Fitting a nanobody to the helical face of a DUF5615 protein

The site on this bacterial DUF5615 domain-containing protein poses a problem of mixed chemistry. Leucine and isoleucine side chains lie among glutamates on its helices, with tyrosine-bearing loops and short strands alongside. A binder must cover the nonpolar surface while accommodating charges that are costly to shield from water.

The target sequence is: MKFLADENVPLPSAVLLRHLGWNVRHIAEDCPSEKDSAVMKIARDEERILITFDRDYGELIFKRMLPSPAGIIYLRFEPYYPSEAGEIIAGLIETGKINFMGKFTVIRNDGHIRQRPLPV

The starting nanobody is: QVQLQESGGGLVQAGGSLRLSCAASGRTDDILSMGWFRQAPGKEREFVAAIFLLRGFPNYADSVKGRFTISRDNAKNTVYLQMNSLKPEDTAVYYCAARGVGLFGRRTFYWGQGTQVTVSS

The two are predicted to dock like this:
């Protein structure tokens, strides 16, 4: 699995995921201040699962019908500390509870997780 | 329902060391991470350190990096915070916290009661 962390994802979450053996790019390291559509194009072209706190990607995929990346993880919570997002994602994968590939996944502040298939 | 019990707080001179412990009991199977926060009088609670339990991977606030070490003993459901080179600005109540997978709501952390650390000049 390969990931792209959006600019709003704290770097310690990307560092954690890299330490666990996943290929992770972070937008702020490579392409600071990129538009959402450009970020999504990078994720699509490199077959990466996009991680973001930005609500606008749902509109780009389902309303604007932009081509889908390998997956999207939309974090709808306020983190307590910088590595928290990385820990949640790693925990869900390593416990076998969630498959992020091909899915638009929403992780809510109340802990509820919803998934819908990405358009092909 | 997770209960967290801290121990090891106290009074120490600047440059000294303390080791905090936090034991988790109850429904511990879903805990992903444990860690420490602190709160000085008149200040907001701030992150100190956390450890991702499955892999033992730590993360630290910049203010304590290189001085504090978090570690785990999964057999005892216990984490430790080794605090070295203590400074007066480290004076605070230290709270243990635990985060679980199935508890993502507003109560995504379980909190301990806190243990006082006081660093004198």
């Amino acid at each position: 699995m390969k990931f792209l962390a959006d600019e709003n994802v704290p770097l310690p979450s990307a560092v954690l995921l890299r330490h666990l053996g996943w290929n992770v790019r972070h937008i702020a390291e490579d392409c600071p201040s990129e538009k959402d559509s450009a970020v999504m194009k990078i994720a699509r072209d490199e077959e990466r699962i996009l991680i973001t706190f930005d609500r606008d990607y749902g509109e780009l995929i389902f309303k604007r019908m932009l081509p889908s990346p390998a997956g999207i993880i939309y974090l709808r919570f306020e983190p307590y500390y910088p590595s928290e997002a990385g820990e949640i994602i790693a925990g869900l994968i390593e416990t076998g509870k969630i498959n992020f590939m091909g899915k638009f996944t929403v992780i809510r502040n109340d802990g509820h997780i919803r998934q819908r298939p990405l358009p092909v | 329902q997770v209960q967290l019990q801290e121990s090891g707080g106290g009074l120490v001179q600047a440059g000294g060391s303390l080791r905090l412990s936090c034991a988790a009991s109850g429904r511990t199977d879903d805990i992903l991470s444990m860690g420490w926060f602190r709160q000085a009088p008149g200040k907001e609670r701030e992150f100190v350190a956390a450890i991702f339990l499955l892999r033992g991977f730590p993360n630290y606030a910049d203010s304590v990096k290189g001085r504090f070490t978090i570690s785990r003993d999964n057999a005892k459901n216990t984490v430790y915070l080794q605090m070295n080179s203590l400074k007066p600005e480290d004076t605070a109540v230290y709270y243990c916290a635990a985060r679980g997978v199935g508890l993502f709501g507003r109560r995504t952390f379980y909190w301990g009661q806190g243990t006082q650390v006081t660093v004198s000049s």

All structures and binding changes described here are computed, and none is measured experimentally. Residues are numbered sequentially along each chain, without an antibody numbering scheme. Each step mutates the parent sequence, the best design up to that point, and is compared with it.

The first step combines V101→F and R106→N in the binder's CDR3, where V101 rests on target L92 and R106 grazes target D110. The pair is predicted to boost binding and is carried forward. F101 spreads across target I88, G91 and L92, while N106 finds no lasting partner. The ring covers more nonpolar surface, but this step cannot apportion the gain.

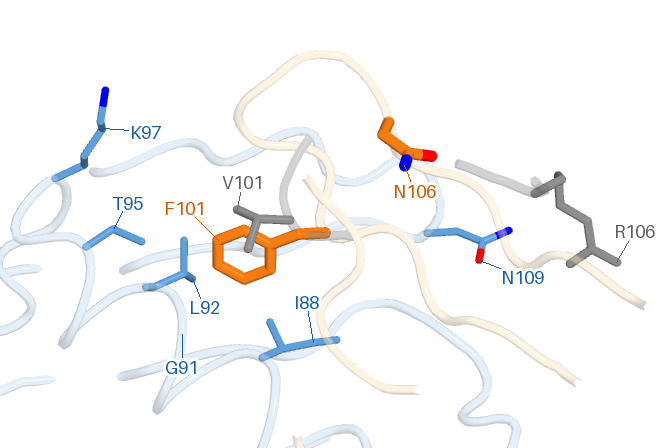
V101→F and R106→N near target I88, G91 and L92, with old side chains in gray, new ones in orange and target residues in blue. Dashes in these pictures mark polar contacts in a single prediction; the text counts only contacts that most of the models share.

The next step pairs F52→L in CDR2 with F109→Y in CDR3. Binder F52 lies against target L16, L20, E87 and A90, and F109 against target Y80 and Y81. This variant scores below the parent sequence. L52 retains only E87, while Y109 keeps Y80 and trades Y81 for a hydrogen bond to target E84. Either mutation could be responsible.

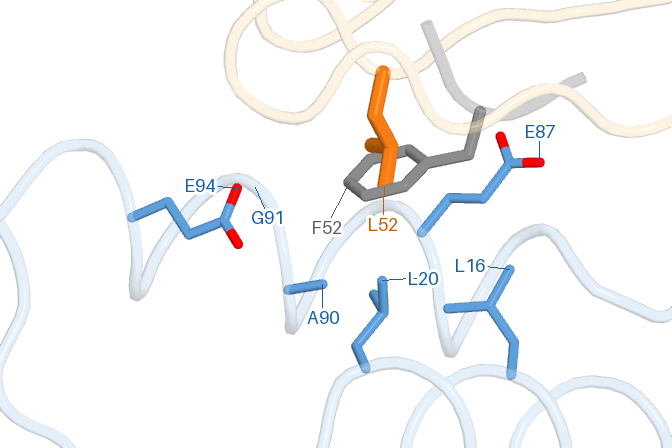
F52→L beside target L16, L20, E87 and A90.

In CDR1, S33→P replaces a serine that hydrogen-bonds to target E87. The design comes out far behind in the prediction, with no reliable placement on the target. Proline restricts the backbone and lacks an amide hydrogen, so it may distort the base of the loop.

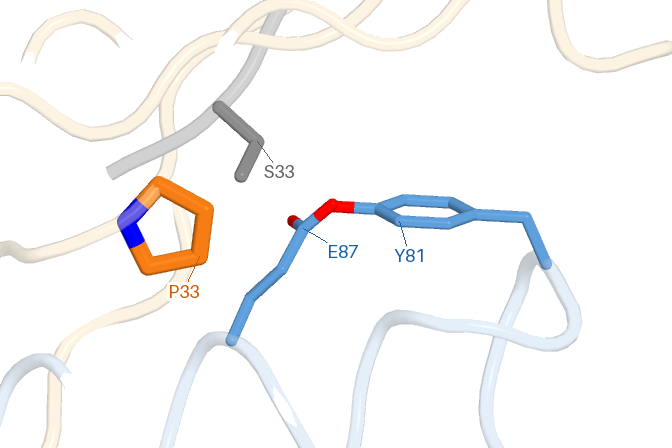
S33→P beside target Y81 and E87.

F57→M exchanges a CDR2 ring resting on target L16 and H19 for a flexible chain. The variant is predicted to bind more weakly. Methionine keeps only L16, and the nanobody shifts, breaking the bond from its S33 to target E87. The flat ring may help fix the binder's orientation.

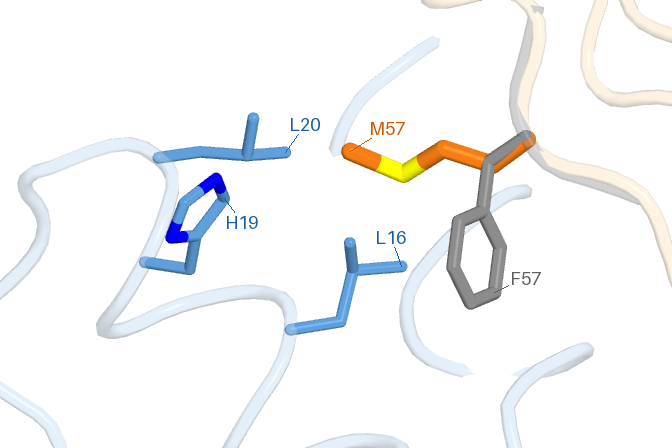
F57→M near target L16, H19 and L20, with the old binder laid onto the new pose.

F52→N puts a small amide in place of the ring covering target L16, L20, E87 and A90. It scores far below the parent sequence. Asparagine touches only L16, and the binder's A50 and W111 lose target Y81 and Y80, respectively. A polar group probably suits this largely nonpolar patch poorly.

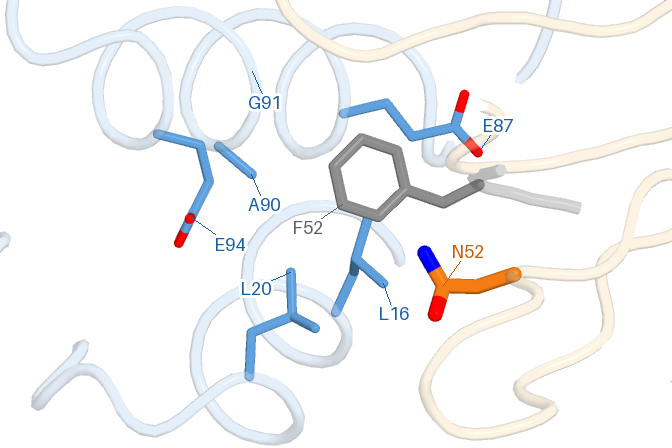
F52→N among target L16, L20, E87 and A90.

F57→L and N59→D together alter the CDR2 residues that meet target L16 and H19, and target S83, respectively. The combination is predicted to diminish binding sharply, and no dependable pose emerges. Aspartate may bring negative charge too near the target's E84 and E87, although the ring is lost at the same time.

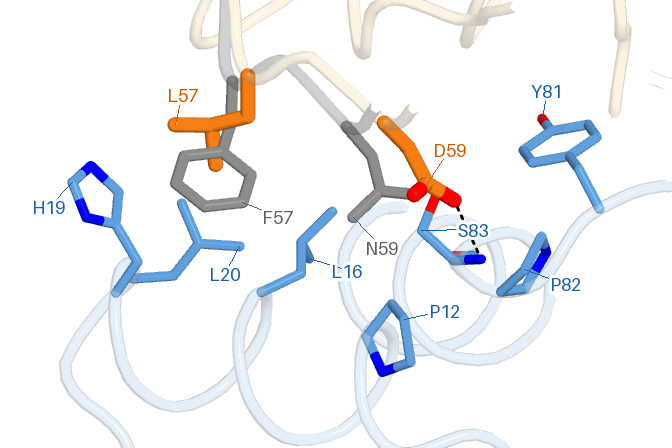
F57→L and N59→D near target L16, H19 and S83.

R55→G removes a CDR2 side chain that lies on target L20 and forms a salt bridge with target E94. The design comes out behind in the prediction. Glycine holds neither partner, suggesting that arginine's long stem, its charged tip or both contribute.

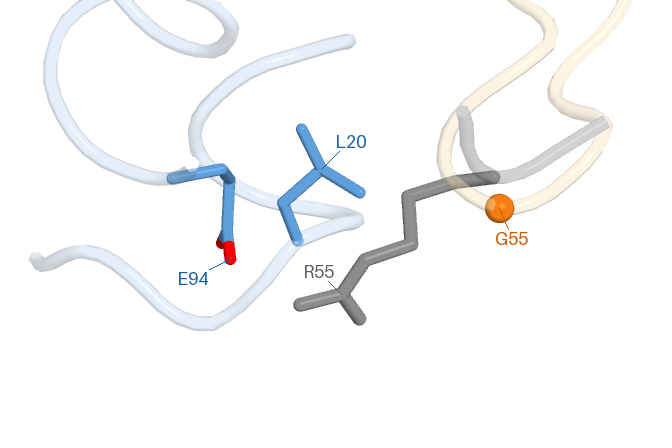
R55→G opposite target L20 and E94.

F57→L is now made alone, again removing the ring from target L16 and H19. Predicted binding is weaker. Leucine merely brushes L16 and target E87, and the pose moves, so hydrophobicity alone seems insufficient here. Because the loss is smaller than with the double mutation, N59→D probably added harm of its own.

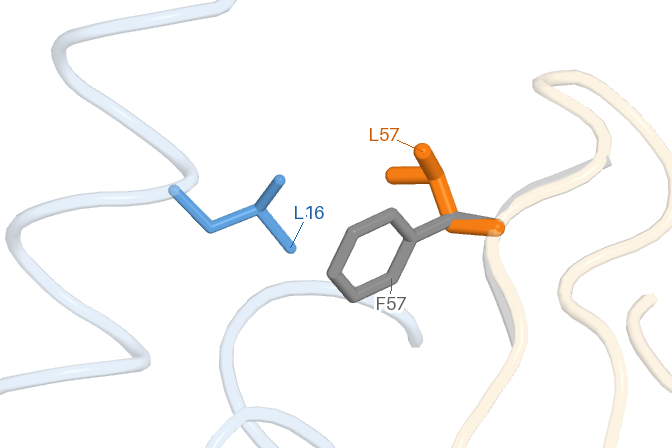
F57→L beside target L16, with the old binder laid onto the new pose.

F57→N offers the same target L16 and H19 surface a polar residue. It scores below the parent sequence. Asparagine only skims L16 and E87, and a new salt bridge between binder D30 and target K97 does not compensate. Methionine, leucine and asparagine all lose H19 and shift the pose, which supports a positioning role for the ring.

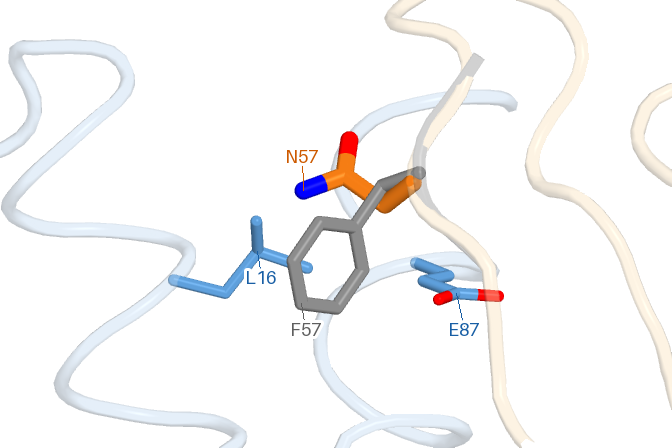
F57→N near target L16 and E87, with the old binder laid onto the new pose.

R55→N shortens and neutralizes the residue spanning target L20 and E94. This mutation is predicted to diminish binding. N55 still meets L20, but the salt bridge is gone and binder F52 slips off L20. Together with the glycine result, this suggests that arginine's reach and charge matter in this parent sequence.

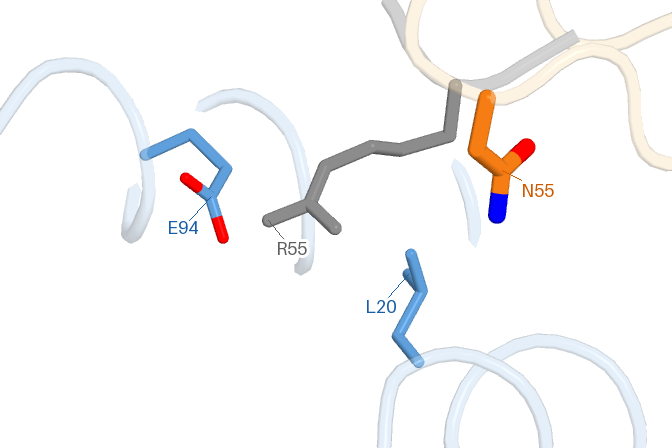
R55→N beside target L20 and E94.

R55→Y and N59→L replace the binder's link to target L20 and E94 and its contact with target S83. The variant falls far behind in the prediction and has no trustworthy pose. Lost charge, added bulk and a nonpolar group beside the serine are all possible causes, and they cannot be separated.

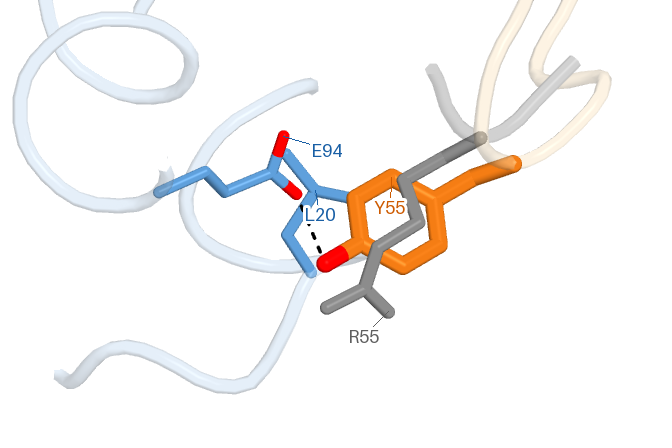
R55→Y near target L20 and E94.

F101→V restores the original valine in place of the ring on target I88, G91 and L92, leaving binder N106 intact. The design scores about level with the parent sequence, which is retained. Valine makes only glancing contact with target L92 and G111, so the ring appears dispensable here. The first step's gain may therefore owe more to R106→N, for reasons the contacts do not reveal.

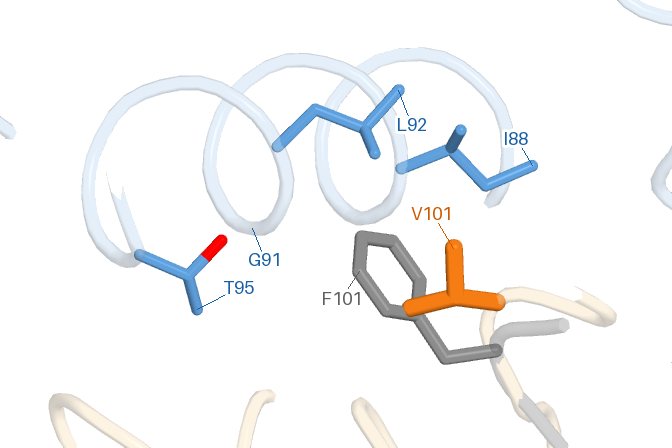
F101→V near target I88, G91 and L92.

R107→L changes a CDR3 arginine that lies against target D110 and G111. The variant is predicted to bind more tightly and becomes the parent sequence. L107 nestles against target I88, G111 and I113, and its backbone hydrogen-bonds to that of G111. Leucine probably fits the nonpolar surface between helix and strand better than a charged residue, letting the backbones meet.

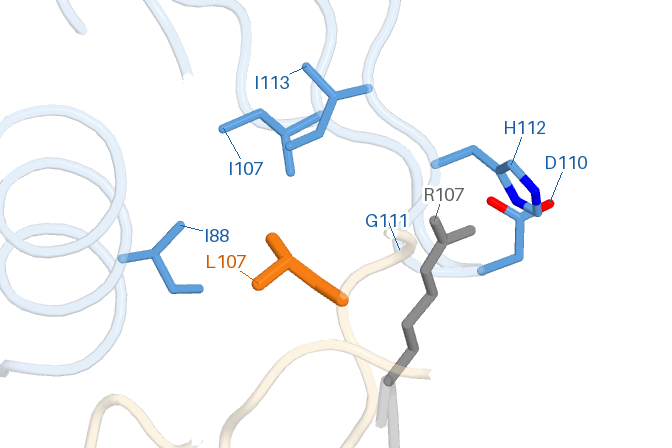
R107→L among target I88, D110, G111 and I113.

F52→I and F109→L remove the binder rings that cover target L16, L20, E87, A90 and G91, and target Y80 and Y81, respectively. Predicted binding is essentially unchanged, and neither mutation is kept. I52 meets only E87 and L109 only Y80, while binder L32 gains target L92 and T95. That extra packing may offset the losses, so neither ring seems strictly required in this setting.

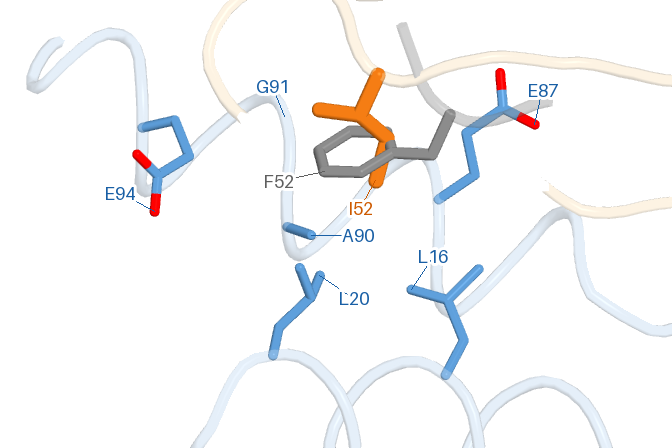
F52→I beside target L16, L20, E87, A90 and G91.

N59→A trims the binder side chain that touches target S83. It scores on a par with the parent sequence and is not adopted. Alanine scarcely reaches S83, suggesting that the amide contributes little at this stage and that a small neutral residue is tolerated.

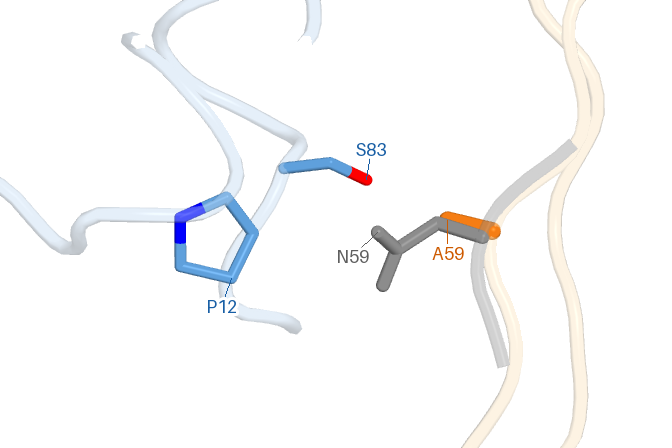
N59→A near target P12 and S83.

S33→I replaces the binder's hydrogen-bond donor to target E87 with a branched hydrocarbon. The design comes out ahead in the prediction, and the mutation is kept. I33 only lightly touches target Y81, E87 and I88, while binder L32 gains target L92 and F47 gains target Y80. The benefit may come from a subtle reseating, though the contacts do not fully explain it. The serine's bond appears expendable, which points to the backbone as proline's problem.

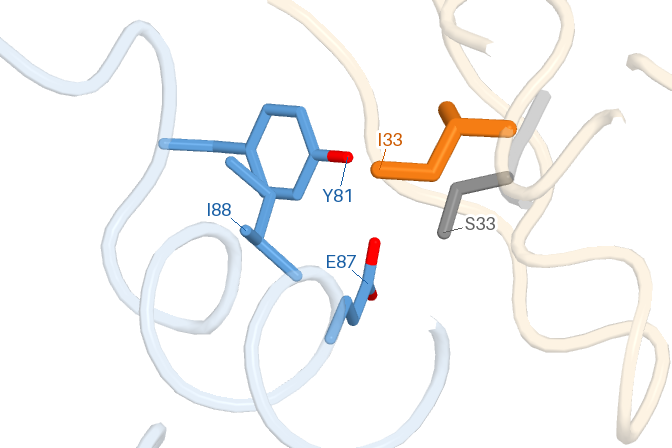
S33→I near target Y81, E87 and I88.

The best design carries S33→I, V101→F, R106→N and R107→L. It scores far above the starting nanobody and has a confidently predicted interface. Its sequence is: QVQLQESGGGLVQAGGSLRLSCAASGRTDDILIMGWFRQAPGKEREFVAAIFLLRGFPNYADSVKGRFTISRDNAKNTVYLQMNSLKPEDTAVYYCAARGFGLFGNLTFYWGQGTQVTVSS

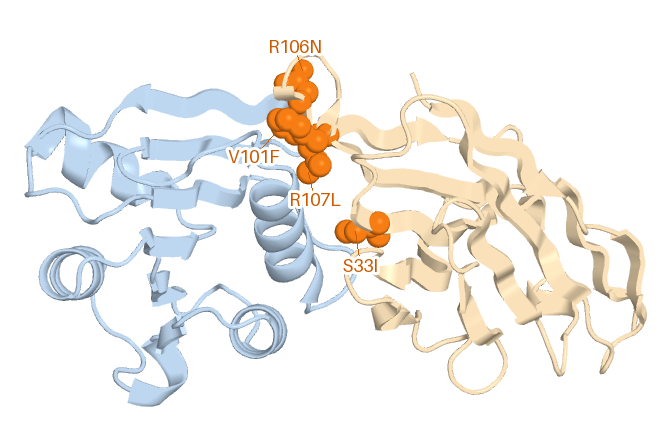
The final complex, with the target in pale blue, the binder in pale orange and side chains that differ from the start as orange spheres.

Against this target, the predictions favor nonpolar coverage with a few well-placed polar partners. They prefer leucine to arginine at binder position 107, against target I88, L92 and G111, and isoleucine to serine at 33. Asparagine at 106 ends up against target H112, while 101 accepted either phenylalanine or valine when compared. On the side of target L16 and L20, they favor phenylalanine at binder 57, a large hydrophobic residue at 52 and arginine at 55, although that arginine's salt bridge to E94 is absent from the final model.

The remaining modelled interface rests on binder F37, F47 and F109 around target Y80, salt bridges from binder R99 to target E84 and binder D30 to target K97, and hydrogen bonds from binder N59 to target S83 and E87. The predictions disfavor proline at binder 33, a small polar residue at 52, loss of the ring at 57, shortening of the arginine at 55 and, less certainly, negative charge at 59.